# Designing a minibinder for a phage tail assembly chaperone

A methionine, flanked by several of the starting binder's side chains, lies at the heart of this site on the phage XkdN-like tail assembly chaperone protein (TAC) from Clostridium. All structures and binding effects described here are computed, not measured.

Target sequence, possibly a single domain: MARVYDIISRLENGNQKPVIKLDAEHEFKINNSKAAAFKIMALADDENVKEDERLEKIIKVGLGEEAFKYIESLKLSMPNYTLVINTIMAAIGDVELEEIEKEAKKERKNPRK

Starting binder, 73 residues: NDEEEEREDLERFLKVMIRYLERIFDENLDNPEALFRLLVIATIQMVRARYFGLDEAGDRFDRLRRRIKERMQ

Predicted structure:
Amino acid sequence: MARVYDIISRLENGNQKPVIKLDAEHEFKINNSKAAAFKIMALADDENVKEDERLEKIIKVGLGEEAFKYIESLKLSMPNYTLVINTIMAAIGDVELEEIEKEAKKERKNPRK
Amino acid sequence: NDEEEEREDLERFLKVMIRYLERIFDENLDNPEALFRLLVIATIQMVRARYFGLDEAGDRFDRLRRRIKERMQ
């Protein structure tokens, strides 16, 4: 077996906040704590939050106010906005984006009616 | 037009994701950490789907979210 496992690096990586790099000048930490996850779940059930505001608040919890303002300034297309959301989701939910994207591409090739 | 195509592409992607998450839920009924992660994911996707006007997908994520919460209790 040629693999070397670095347990110390994996422990540190598990406690470090991941980052989203939007461009060369803008890199933001993603808040993947359990506290952030609880806040996000509470936003979904908060009757005082309008439906069209929930997603923006999730981005603010996950990336912070500065990152949100920058993202809004980019006027992203739906696909690129989706990429931002998927990145937050992957960081908080510990999900492999590549696996989900692979399944989605298979569905486009062989769509169900 | 481009906006309509993007919405249809997103909807197809979300349908694949819903089925994938439902499978993972069924495979992890006794795994509290996996259920918690699935709950976070389903919540985010429900909100995203509804933000883009994909209410059917949003409702399906909401039903999955509620099923996960029931299992965790």

That methionine is the target's M89. The binder meets the site mainly through helices 1 and 2. Each variant is built from, and compared with, the best design so far, called the incumbent.

## 1. F52->R

What happens when arginine replaces a phenylalanine in binder helix 2?

Prediction: Binding is far weaker. F52 rests against target M78 and Y81, whereas the variant cannot be placed on the target with confidence. A charged side chain probably suits this greasy patch poorly. F52 stays.

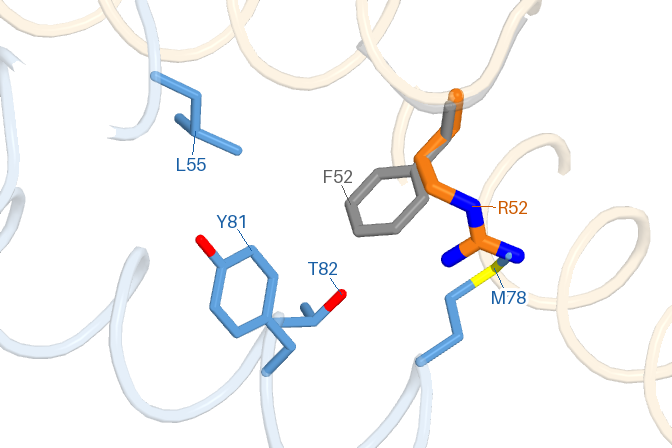
F52->R laid onto the earlier pose near target L55, M78, Y81 and T82, with old side chains gray, new ones orange and target residues blue in all close-ups. The close-ups each come from a single predicted structure, whose polar contacts are dashed; the discussion ignores those that don't recur across predictions.

## 2. L29->P

Does proline in a binder loop matter?

Prediction: Binding is about the same. Proline restricts the backbone, but neither it nor leucine makes steady contact with the target here. The incumbent stands.

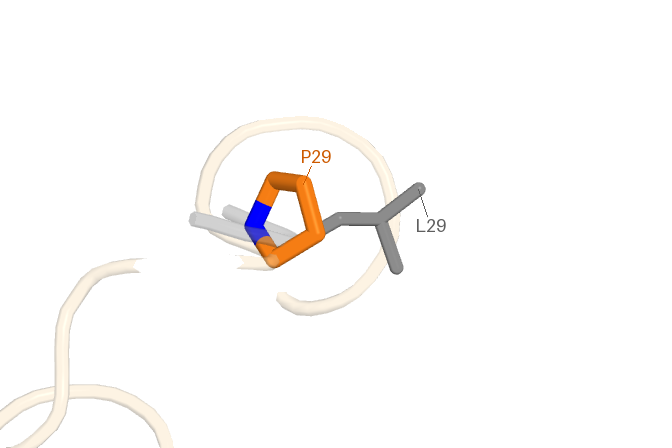
L29->P, with no target residue close enough to draw.

## 3. T43->V

What comes of exchanging a hydroxyl for a methyl in helix 2?

Prediction: Binding hardly changes. Threonine grazes target I40, M41 and A44, and the similarly shaped valine fits against them more fully. The closer nonpolar contact brings no evident benefit, and T43 remains.

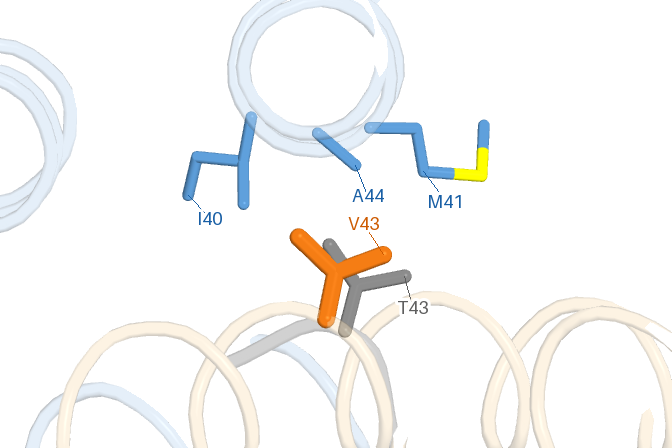
T43->V beside target I40, M41 and A44.

## 4. F13->L

How does leucine compare with an aromatic ring in helix 1?

Prediction: The variant is about as likely to bind. F13 leans on target I100 and A104, while leucine only brushes T82 and A104. Elsewhere, binder R37 gains contact with target D94. The ring seems dispensable in this setting, but the incumbent keeps it.

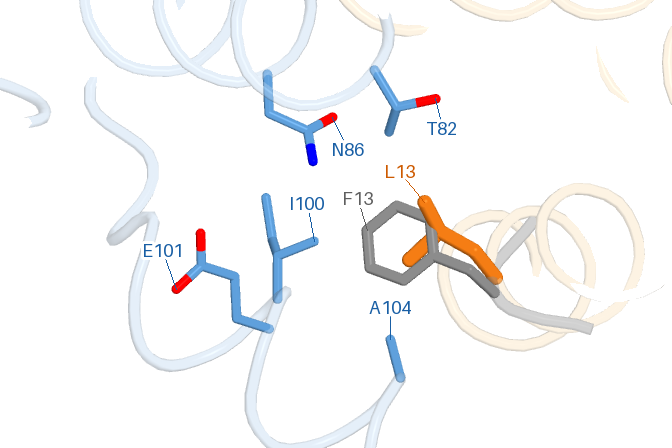
F13->L among target T82, N86, I100, E101 and A104.

## 5. I24->Q and R37->K

What follows from glutamine in helix 1 together with lysine in helix 2?

Prediction: Binding is stronger. Position 24 has no steady target contact before or after, and lysine keeps arginine's positive charge and its contact with target G93. The contacts do not explain the gain, and neither replacement can be credited alone. Both enter the new incumbent.

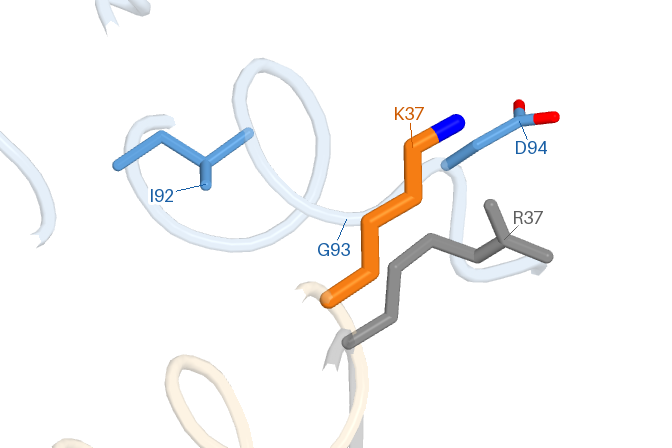
R37->K near target I92, G93 and D94.

## 6. V47->F

How does the site respond to a larger hydrophobic residue in helix 2?

Prediction: This variant is less likely to bind. Valine touches target R54, L55 and I58. Phenylalanine keeps R54 and I58, loses L55 and reaches L43 and A44. These are reasonable neighbors for a ring, so the contacts leave the setback unexplained. The incumbent is unchanged.

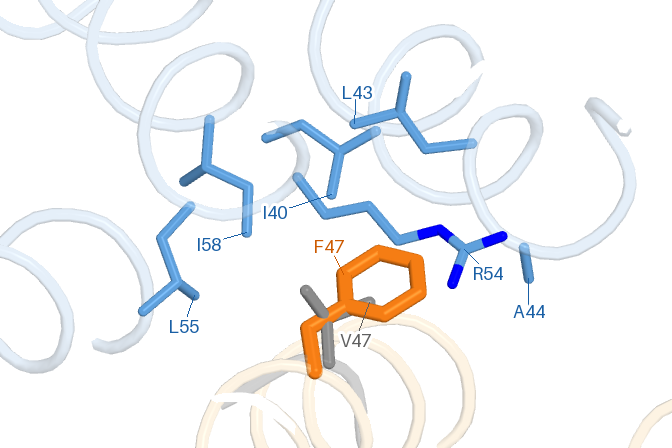
V47->F among target I40, L43, A44, R54, L55 and I58.

## 7. E6->F and R12->A

What if two charged residues in helix 1 become nonpolar?

Prediction: The pair strengthens binding. F6 lies against target M78 and P79, as glutamate did, and plausibly suits their nonpolar surfaces better. R12 puts a positive charge beside target R108, whereas alanine nestles against E107 and R108 without that repulsion.

Binder E8 also gains contact with target R108, and binder F13 with N86 and A104, while binder Q45 leaves M89. Either replacement could be responsible, and both are carried forward.

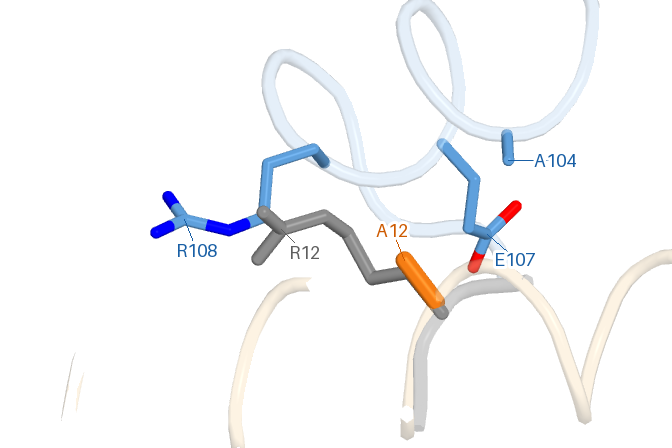
R12->A beside target A104, E107 and R108.

## 8. D9->F and A12->M

How does helix 1 fare with two bulkier hydrophobic side chains?

Prediction: Binding weakens. Binder D9 gives up its salt bridge with target R108, and the ring instead meets E101, A104 and K105. M12 adds A104 to alanine's neighbors. Binder E5 and E8 also lose their interactions with R108.

Despite some new contacts elsewhere, trading charge pairs for greasy bulk may suit this charged stretch poorly, though the two effects cannot be separated. Neither replacement is kept.

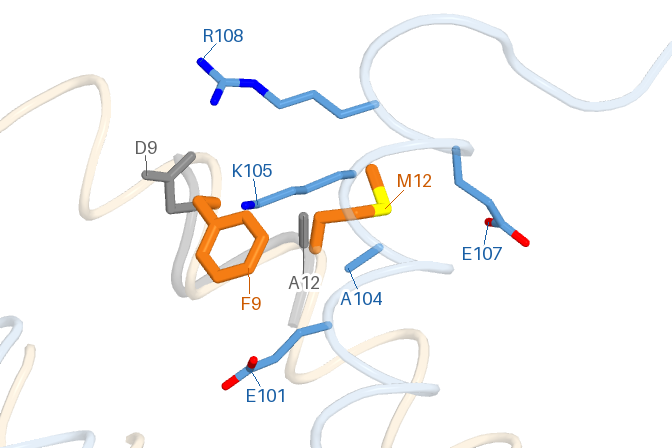
D9->F and A12->M near target E101, A104, K105, E107 and R108.

## 9. E8->K

What does a charge reversal in helix 1 do?

Prediction: Binding is essentially unchanged. Lysine still touches target R108 but cannot form glutamate's salt bridge, suggesting that this particular charge pair contributes little. The incumbent retains E8.

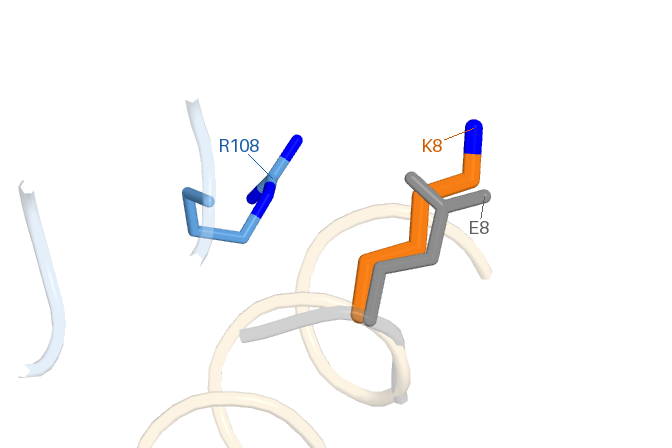
E8->K next to target R108.

## 10. D30->N

Does neutralizing a loop aspartate make a difference?

Prediction: The variant is neither more nor less likely to bind. Neither side chain engages the target steadily, so the lost charge has no obvious partner there. D30 stays.

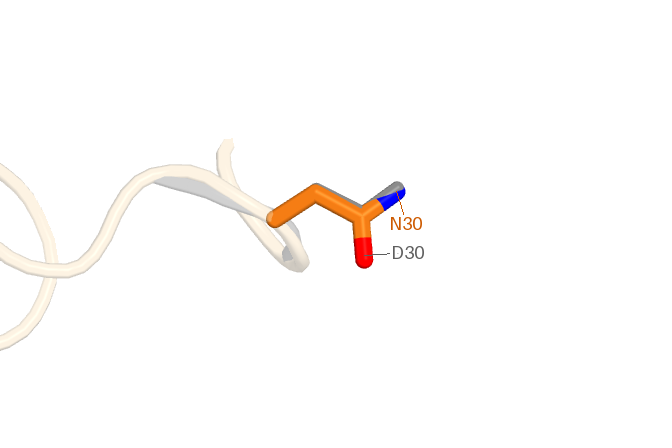
D30->N, with no target residue within drawing range.

## 11. V47->F

How does this helix 2 replacement behave in the current incumbent?

Prediction: Binding is far stronger. Valine here touches target A44, R54, L55 and I58, and the ring again meets L43, A44, R54 and I58. Binder K37 gains contact with target D94, binder I44 reaches I58, and binder Q45 hydrogen-bonds to N86. Binder R19 no longer sits near the like-charged R112, although binder R65 loses its salt bridge with D45.

The ring has the same partners as in variant 6, but the binder now carries F6 and A12. Its value thus appears to depend on how the rest of the interface settles. F47 joins the incumbent.

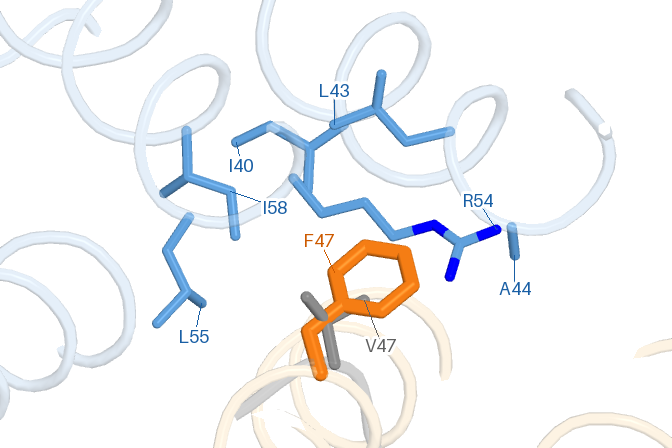
V47->F surrounded by target I40, L43, A44, R54, L55 and I58.

## 12. E8->Y and F47->K

What results from tyrosine in helix 1 and lysine in helix 2?

Prediction: The variant is less likely to bind. Tyrosine touches target R108 without the salt bridge. Lysine meets target A44 and hydrogen-bonds to its backbone, but abandons L43 and I58 and brings positive charge near R54. Several helix 1 contacts also shift.

Since variant 9 tolerates losing the same salt bridge, K47 is the likelier cause, though it is not tested alone. Both replacements are dropped.

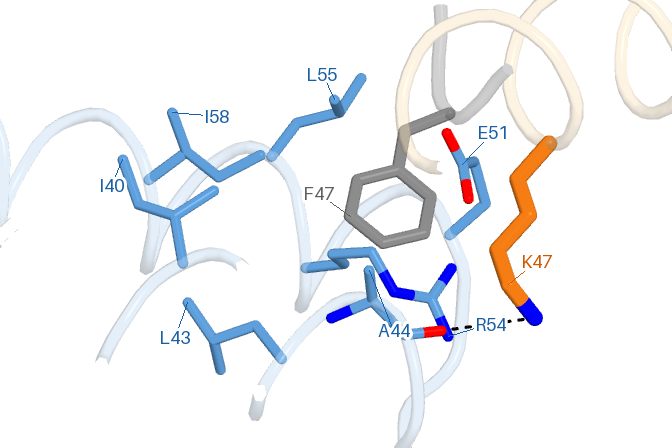
F47->K among target I40, L43, A44, E51, R54, L55 and I58.

## 13. A12->N

What is the effect of a polar amide at this helix 1 position?

Prediction: Weaker binding results. Asparagine has alanine's neighbors, target E107 and R108. Binder E8 loses its hold on R108, while binder D9 gains contact with R108 and binder F13 with E101. Asparagine is less favorable in helices, and the designs with arginine or methionine here also suggest that a small residue fits best. A12 stays.

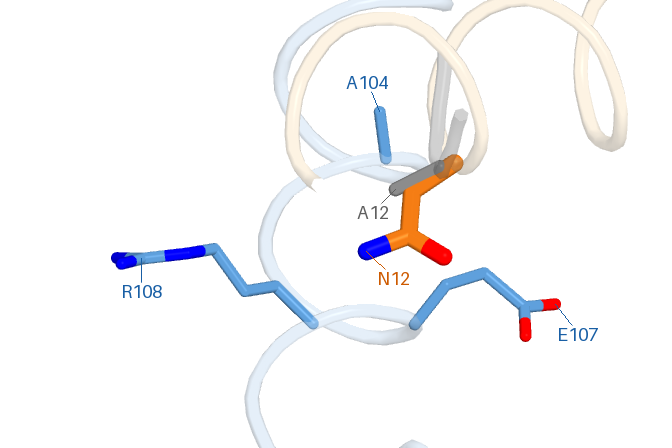
A12->N facing target A104, E107 and R108.

## 14. R48->S

What happens when a long, charged side chain in helix 2 becomes short and neutral?

Prediction: This variant is more likely to bind. Arginine hydrogen-bonds to target T82 and N86 and lies along I85 and N86, while serine only skims L55 and I85. Binder V16 gains target I100, and binder F52 loses T82. The contacts offer no clear explanation, but confining a bulky, charged group may cost more than its hydrogen bonds repay. S48 is carried forward.

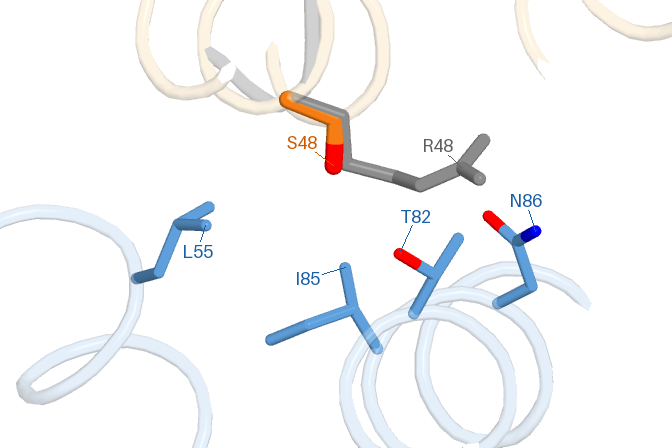
R48->S near target L55, T82, I85 and N86.

## 15. L39->M

Does a more flexible hydrophobic residue in helix 2 change anything?

Prediction: Binding stays about level. Leucine and methionine both rest against target M41, and either seems to supply adequate nonpolar surface. L39 remains.

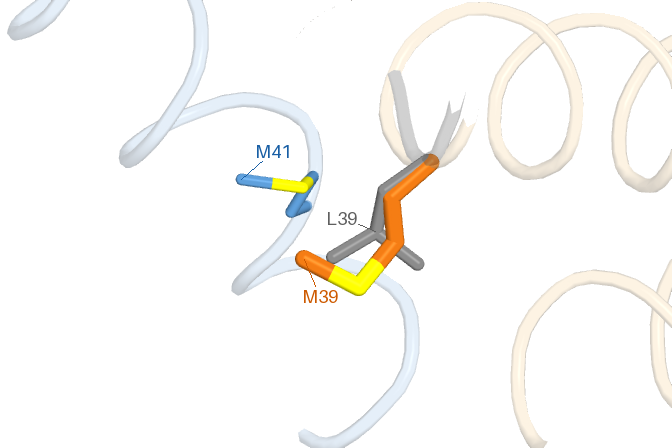
L39->M beside target M41.

## 16. V40->T and K69->R

What comes of threonine in helix 2 combined with arginine in helix 3?

Prediction: There is little change in binding. Threonine keeps valine's contacts with target A37 and I92 but loses M41. Arginine forms a salt bridge with target D45, which lysine scarcely reaches. The effects may cancel, or both may be small. Neither replacement is adopted.

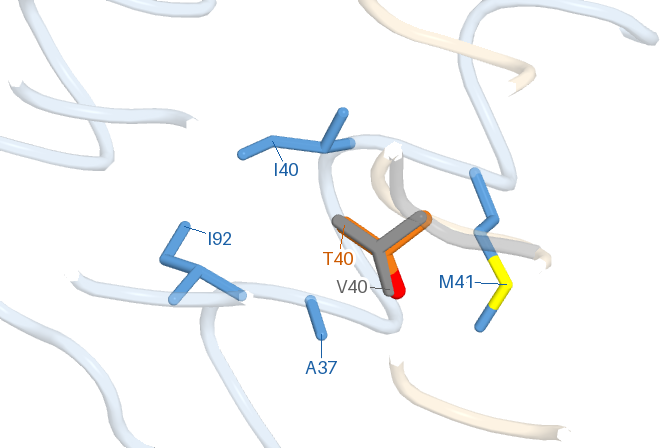
V40->T among target A37, I40, M41 and I92.

## The resulting design

Variant 14 is the best overall, carrying E6->F, R12->A, I24->Q, R37->K, V47->F and R48->S. Its interface is confidently modeled, and its predicted binding is far stronger than the starting design's.

Final sequence: NDEEEFREDLEAFLKVMIRYLERQFDENLDNPEALFKLLVIATIQMFSARYFGLDEAGDRFDRLRRRIKERMQ

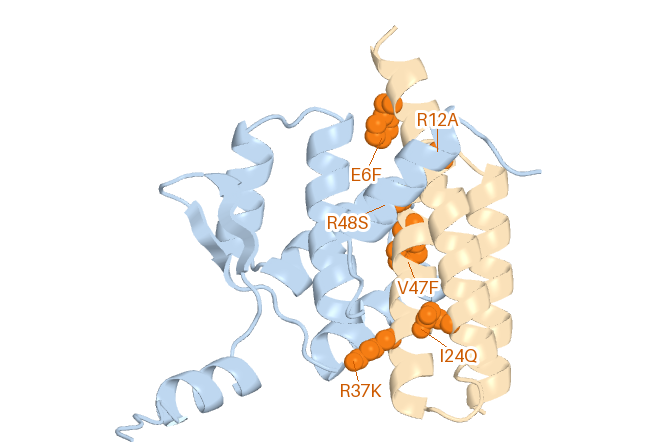
The whole final complex, with the target pale blue, the binder pale orange and side chains that differ from the start as orange spheres.

## What this target wants

The predictions favor a largely hydrophobic interface. Binder M17, I41 and I44 surround target M89, and binder F36, L39 and V40 cover target M41, though most of these positions go untested. Near target M78, the favored design has phenylalanines at binder positions 6 and 52. Binder F47, against target L43 and I58, gives the largest predicted gain, but only in a suitable background.

Small side chains are favored at binder positions 12 and 48. Binder E5, E8 and D9 pair with target R108, although E8 appears replaceable. At the other charged patches, binder R19 pairs with target E107 and binder K37 with target D94.

The predictions argue against arginine at binder position 52 and asparagine at 12 and, less certainly, against lysine at 47 or hydrophobic bulk at 9 and 12 together. They also suggest that more contact is not always better, and that a replacement is best judged within the design that carries it.